# A minibinder against a Streptomycetaceae dirigent-like protein

Target, a dirigent-like protein from Streptomycetaceae: MIKAHSRGLGLRAASACAAAAMLAVGLGAATPAVAQDRGHGGHGRGEYTVAVALVEQPPVFGDPNSMKPGDVLLFEEPAVDPGDGHQIGDSLTRVQLLEGGSYLLDCTVRLADGNLVFSGGEEFAHMEHSTFAVTGGTERFSGAHGQVDITLTTINGAASDLLTFHLRR

Starting binder, 73 residues: EIALWAVFRMLRSIIRELKEEGDPPDKLSEKLKVGDSEYDIDLFKIDDGYEVKVTEKENGKKVSEFTFYLKLN

A model of the two together, with the target as the first chain:
Amino acid sequence: MIKAHSRGLGLRAASACAAAAMLAVGLGAATPAVAQDRGHGGHGRGEYTVAVALVEQPPVFGDPNSMKPGDVLLFEEPAVDPGDGHQIGDSLTRVQLLEGGSYLLDCTVRLADGNLVFSGGEEFAHMEHSTFAVTGGTERFSGAHGQVDITLTTINGAASDLLTFHLRR
Amino acid sequence: EIALWAVFRMLRSIIRELKEEGDPPDKLSEKLKVGDSEYDIDLFKIDDGYEVKVTEKENGKKVSEFTFYLKLN
Repeated sequence: MIKAHSRGLGLRAASACAAAAMLAVGLGAATPAVAQDRGHGGHGRGEYTVAVALVEQPPVFGDPNSMKPGDVLLFEEPAVDPGDGHQIGDSLTRVQLLEGGSYLLDCTVRLADGNLVFSGGEEFAHMEHSTFAVTGGTERFSGAHGQVDITLTTINGAASDLLTFHLRR
Repeated sequence: EIALWAVFRMLRSIIRELKEEGDPPDKLSEKLKVGDSEYDIDLFKIDDGYEVKVTEKENGKKVSEFTFYLKLN
């Protein structure tokens, strides 16, 4: 089902197929050594960039069909190398729904050599390109701050979010 | 009551498809049924994205509607 013409059925079928593809990607073995190569920022004054893709999963907690303000969804999603899709870590995300098409988000991306943490409020209108504040990191990323840009992408056929961290120490 | 996250995930899926097509259509319409509610999702092409209208119906009656601008890269 590759044609937009069966959008009602095709989109639902594509979502189901994407979920199956996510399960296959979720079985990928990530090695810590590969995860260590992702950080590359500006060489002057401690600026650097890290790119990671999160493979979309159903929530592990909460009802994605619930719309009450204050409702919470929790996600556990593989973190993969955006270039080849091999798993380099995972992520833990909380989404708290608000009224009027906005939400609060907290996310920890866990890589072999440290964690990156970001949070903030965003809106559905920005779903193709969202921005959050980087609130910290651990180990290699200790003292990290800056922002992350999130755009929609597909990695090896799996619906994913591309995270581009713009960091400073 | 409103399945906002399910609507959000459907819209994200539509956007991923639109980014791959290379010749995005002027109009798209989709439906999403969640429990007793049905959502009509209409996208209308504008200069740099889509105007999105989401209409919630319960038992065939319109109960809410919201519209927002969706910017494509």

The binder's first helix initially runs from a hydrophobic target patch (P64, L73, F75, V95), past F124 and M127, to an acidic area where E56 and D161 lie near L152. The binder's fourth strand sits beside target A125 and M127.

All structures and binding effects here are computed, and none is measured. Each candidate makes changes to the parent, the best binder up to that point.

## The helix and the N-terminal loop

R16→V with E30→N vs. the parent: weaker predicted binding. Binder R16 forms salt bridges with target E56 and D161, lies against L152 and A159, and hydrogen-bonds to the T153 and S160 backbone. Binder E30, on the first strand, rests on target L11. The candidate has no reliable docked structure. Valine lacks arginine's charge and reach, a likely cause, although E30→N may contribute.

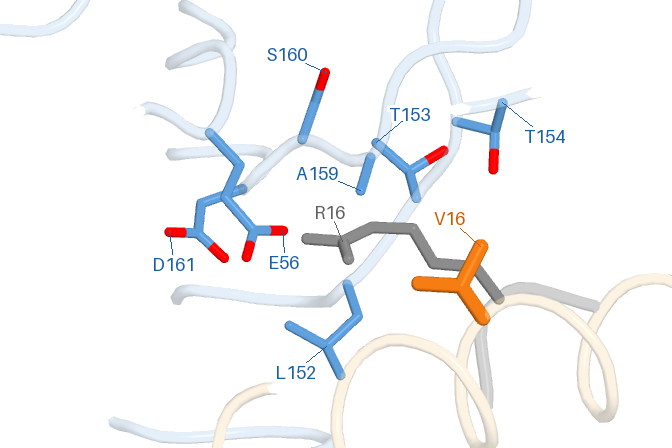
R16→V near target E56, L152 and D161, with the old side chain gray, the new one orange and target residues blue. Throughout, dashed lines are the polar contacts of just the one model drawn; the text counts only contacts that most of the models share.

The A3→N, Y69→P variant is predicted to perform better than the parent. In the N-terminal loop, A3 simply rests on target N65, whereas the asparagine amide also hydrogen-bonds to that residue's backbone. Position 69, on the fourth strand, only grazes target A125 either way. The binder shifts, and R9 loses target E56 while A6 loses its backbone bond to P64. The new hydrogen bond may help, but the changes are not tested separately. This candidate becomes the parent.

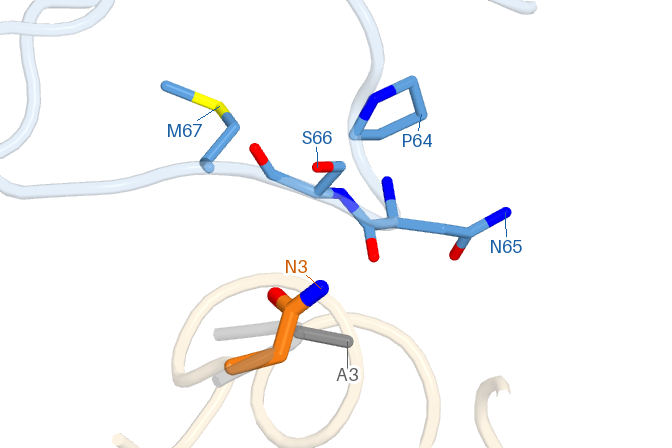
A3→N beside target P64, N65, S66 and M67.

What A6→K with I14→Q produces in the model is weaker binding. On the helix, A6 skims target P64, while the longer lysine lies against N65 and hydrogen-bonds to it. Position 14 trades a glancing contact with target L11 for one with S15, and the binder moves. The contacts do not explain the loss, so the parent stays despite the added bond.

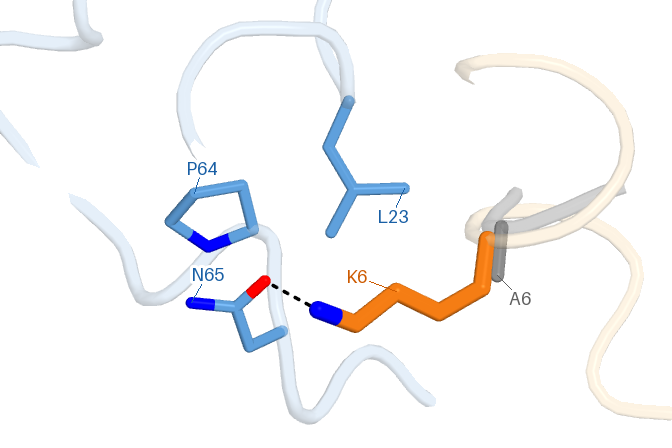
A6→K near target L23, P64 and N65.

## The outer strands

E30→K with K57→Y vs. the parent: equivalent predicted binding. Binder E30 brushes target H5 to G8 and the lysine finds no lasting partner, while position 57, on the third strand, has none before or after. As the binder shifts, W5 gains target P58 and P59, and N3 bonds to N65's side chain instead of its backbone. Both changed positions appear peripheral, and neither change is kept.

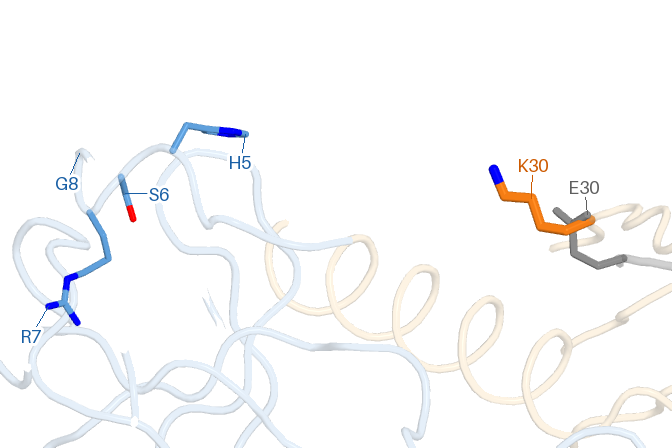
E30→K near target H5, S6, R7 and G8.

## The middle of the helix

The R9→H variant is predicted to perform on par with the parent. Binder R9 by now only grazes target P64. In a shifted arrangement, histidine meets target C17 and hydrogen-bonds to E56. These contacts bring no net gain, and the parent keeps R9.

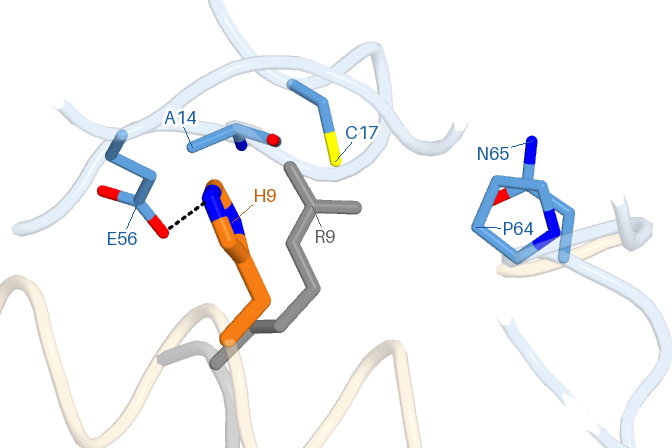
R9→H near target C17, E56 and P64.

R12→V produces far weaker predicted binding. Binder R12 lays its aliphatic stem on target L152 and pairs its charged tip with D161. With valine, the model finds no dependable placement for the binder. Since this is the only change, the arginine seems essential, probably because a short, neutral side chain cannot reach or complement the aspartate.

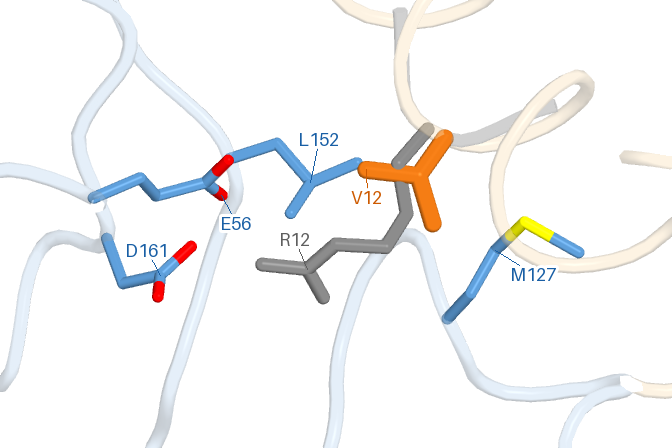
R12→V facing target E56, M127, L152 and D161.

R16→M vs. the parent: weaker predicted binding. Methionine is long enough that it might cover target L152 and A159 as arginine does, but it cannot replace the salt bridges to E56 and D161 or the bonds to the T153 and S160 backbone. No convincing complex emerges, which suggests that length without the charged tip is insufficient.

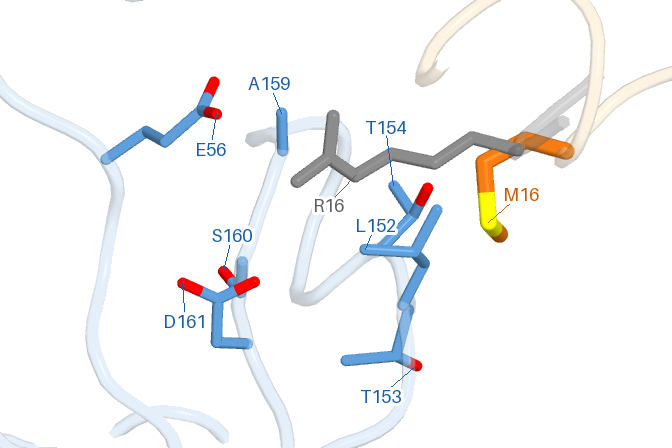
R16→M facing target E56, L152, A159 and D161.

## Strand contacts at the rim

The K27→R, P69→R variant is predicted to perform on par with the parent. On the first strand, K27 touches target I2, a contact arginine does not maintain. Position 69 still only skims target A125. Elsewhere, binder E1 gains target K68, F68 gains A125, and R9 regains its salt bridge to E56. The added positive charge finds no partner at position 69, and the parent stays.

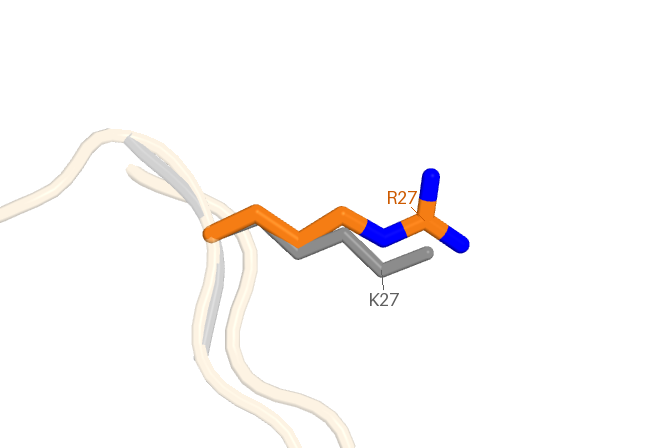
K27→R, with the old binder overlaid on the new pose and no target residue close enough to draw.

## The helix over the acidic area

R9→Y with R12→W produces far weaker predicted binding. Binder R9 has only a slight contact with target P64, but R12 engages L152 and D161. With aromatic rings at both positions, the docking becomes unreliable. Given the valine result, losing R12's charge could be explanation enough, though the tyrosine's share is unknown.

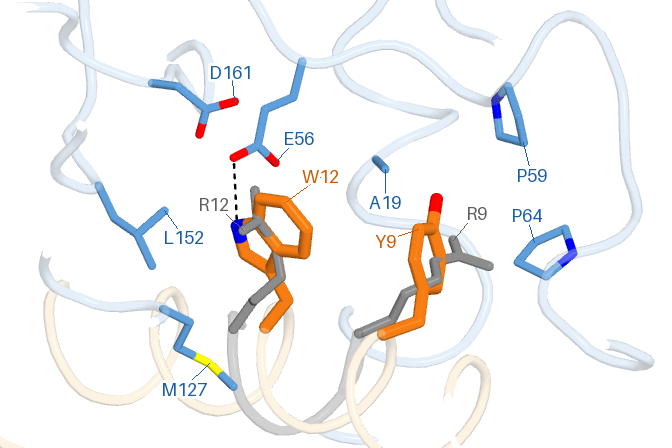
R12→W and R9→Y near target E56, P64, L152 and D161.

E1→D with R16→Q vs. the parent: far weaker predicted binding. Binder E1 merely brushes target K68, whereas R16 ties together E56, D161 and the nearby backbone. Again no trustworthy complex results. Glutamine can donate hydrogen bonds but is shorter and neutral, so it is the likelier cause.

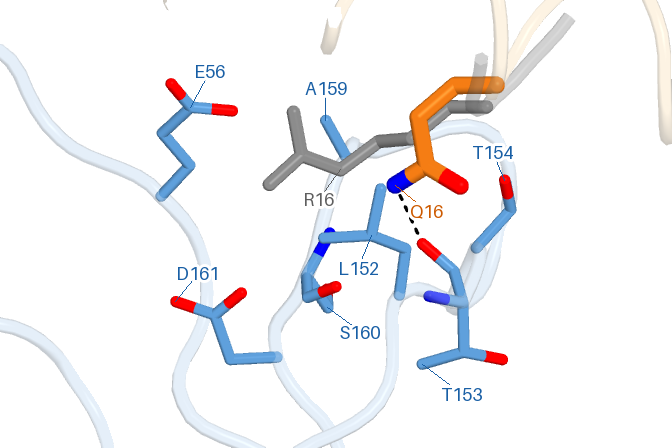
R16→Q facing target E56, T153, S160 and D161.

## Around target F124 and the helix flanks

The L4→E, F68→L variant is predicted to perform on par with the parent. At the start of the helix, glutamate rests on target F124 as leucine does, presumably through its methylene groups. Binder position 68 moves from target M127 to A125, while W5 gains L97 and R12 gains M127. This edge seems to tolerate the pair, but it is not carried forward.

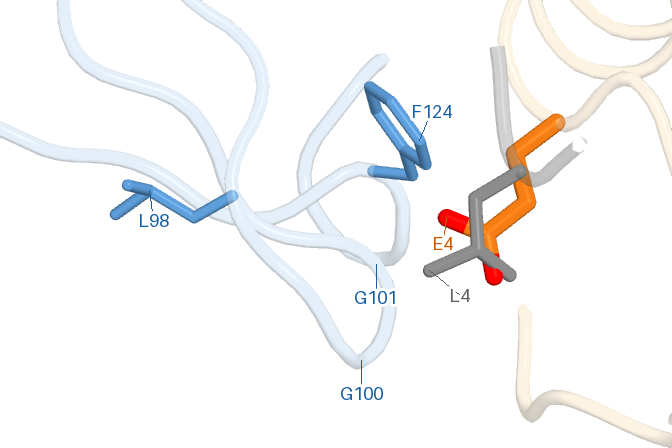
L4→E near target L98, G101 and F124.

R9→M produces tighter predicted binding. Arginine grazes target P64, and methionine just reaches E56. Binder N3 no longer nestles against target N65, nor R16 against T153, so the contacts do not account for the gain. Removing a poorly paired charge might help, although histidine brings no such benefit. M9 enters the parent.

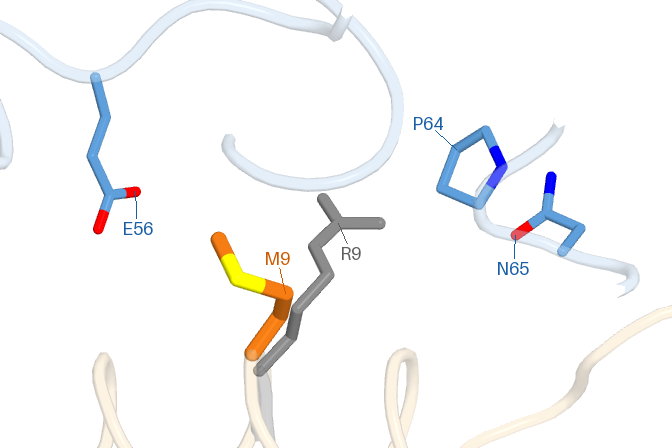
R9→M near target E56, P64 and N65.

E17→M vs. the parent: equivalent predicted binding. Binder E17, on the helix, only skims the target's R12, and methionine has no persistent partner. The binder shifts and N3 settles back against target N65. Position 17 seems to contribute little, and E17 stays.

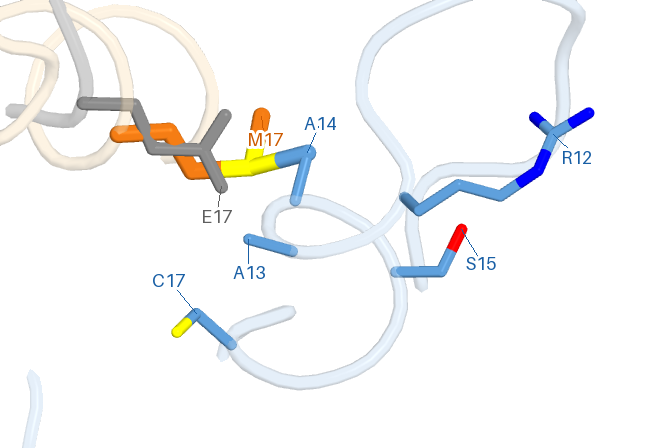
E17→M near target R12, S15 and C17.

## The helix and fourth strand around target M127

The I15→L, F68→M variant is predicted to perform better than the parent. Leucine keeps isoleucine's hold on target M127 and L152 but leaves E128. Binder F68 has no stable contact in this parent, while flexible methionine reaches target F124. Binder N3 gains target N65 and P69 gains A125, while L4 loses F124, W5 loses V95 and L72 loses E128. A better hydrophobic fit or leucine's helix preference could be responsible. Both changes are carried forward, with neither isolated.

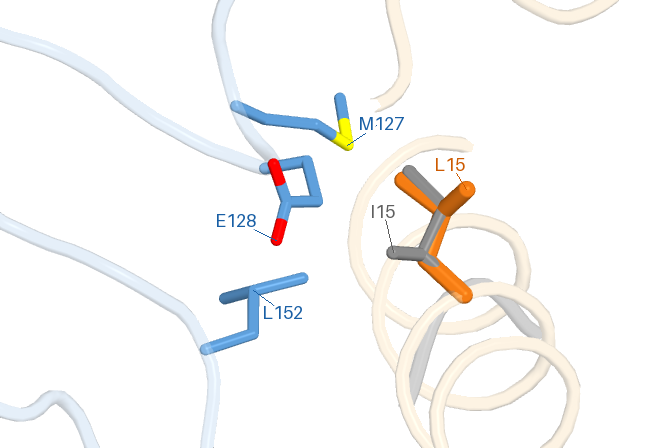
I15→L against target M127, E128 and L152.

L70→V with K71→I produces tighter predicted binding. Valine rests on target M127 as leucine does. Isoleucine keeps position 71's backbone hydrogen bond to target A125 but gives up lysine's contact with H126. Binder W5 regains target V95, L72 regains E128, and E20 hydrogen-bonds to T154, while N3 and P69 lose the side-chain contacts just gained. Both new residues are β-branched and favor strands, which may steady the backbone pairing. The pair joins the parent.

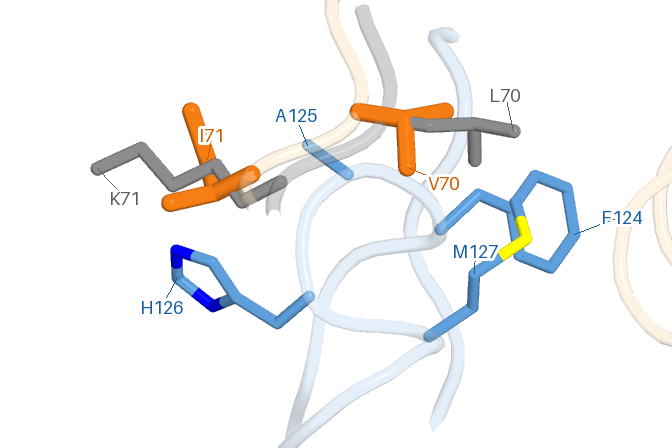
L70→V and K71→I along target F124, A125, H126 and M127.

## The N-terminus and position 16

E1→Y with R16→F vs. the parent: far weaker predicted binding. Binder E1 grazes target P69, while tyrosine lies against both K68 and P69. Phenylalanine covers target L152, T153 and A159, but arginine's salt bridges and backbone hydrogen bonds vanish. The binder shifts, its R12 comes off target M127 and L152, and W5 trades V95 for L97. As with the other replacements at 16, the missing charged group is the probable cause. The parent stays.

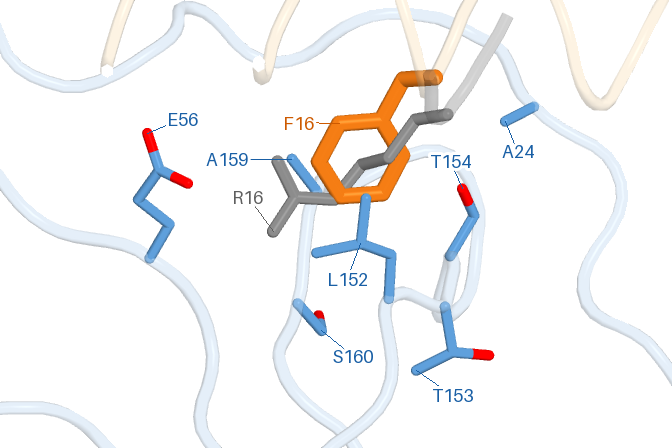
R16→F near target E56, L152, T153 and A159.

## The resulting complex

The best design carries A3→N, R9→M, I15→L, F68→M, Y69→P, L70→V and K71→I. It is predicted to bind far better than the starting binder, with a confidently modelled interface.

Its sequence: EINLWAVFMMLRSILRELKEEGDPPDKLSEKLKVGDSEYDIDLFKIDDGYEVKVTEKENGKKVSEFTMPVILN

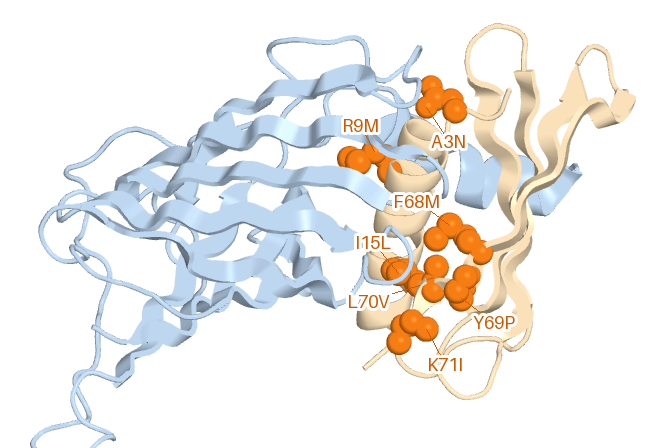
The whole final complex, with the target pale blue, the binder pale orange and side chains that differ from the start as orange spheres.

## What this target wants

The predictions most clearly favor arginine at binder positions 12 and 16, with charged tips on target E56 and D161 and stems on L152. Every candidate that replaces either fares worse, whether the substitute is aliphatic, aromatic or neutral and polar.

The modelled hydrophobic contacts come from binder W5 in the target's P64, M67, L73, F75 and V95 patch, and from F8, L11 and L15 around M127. W5, F8 and L11 are never varied, so their importance is inferred from structure alone. Methionine is favored at 9. Changes made in pairs support asparagine at 3 for the target's backbone near N65, methionine at 68 against F124, and β-branched residues at 70 and 71 beside M127 and A125.

The changes tried at 4, 17, 27 and 57 make little predicted difference. Avoid trading either central arginine for hydrophobic contact, and do not assume that an extra hydrogen bond at the rim improves predicted binding.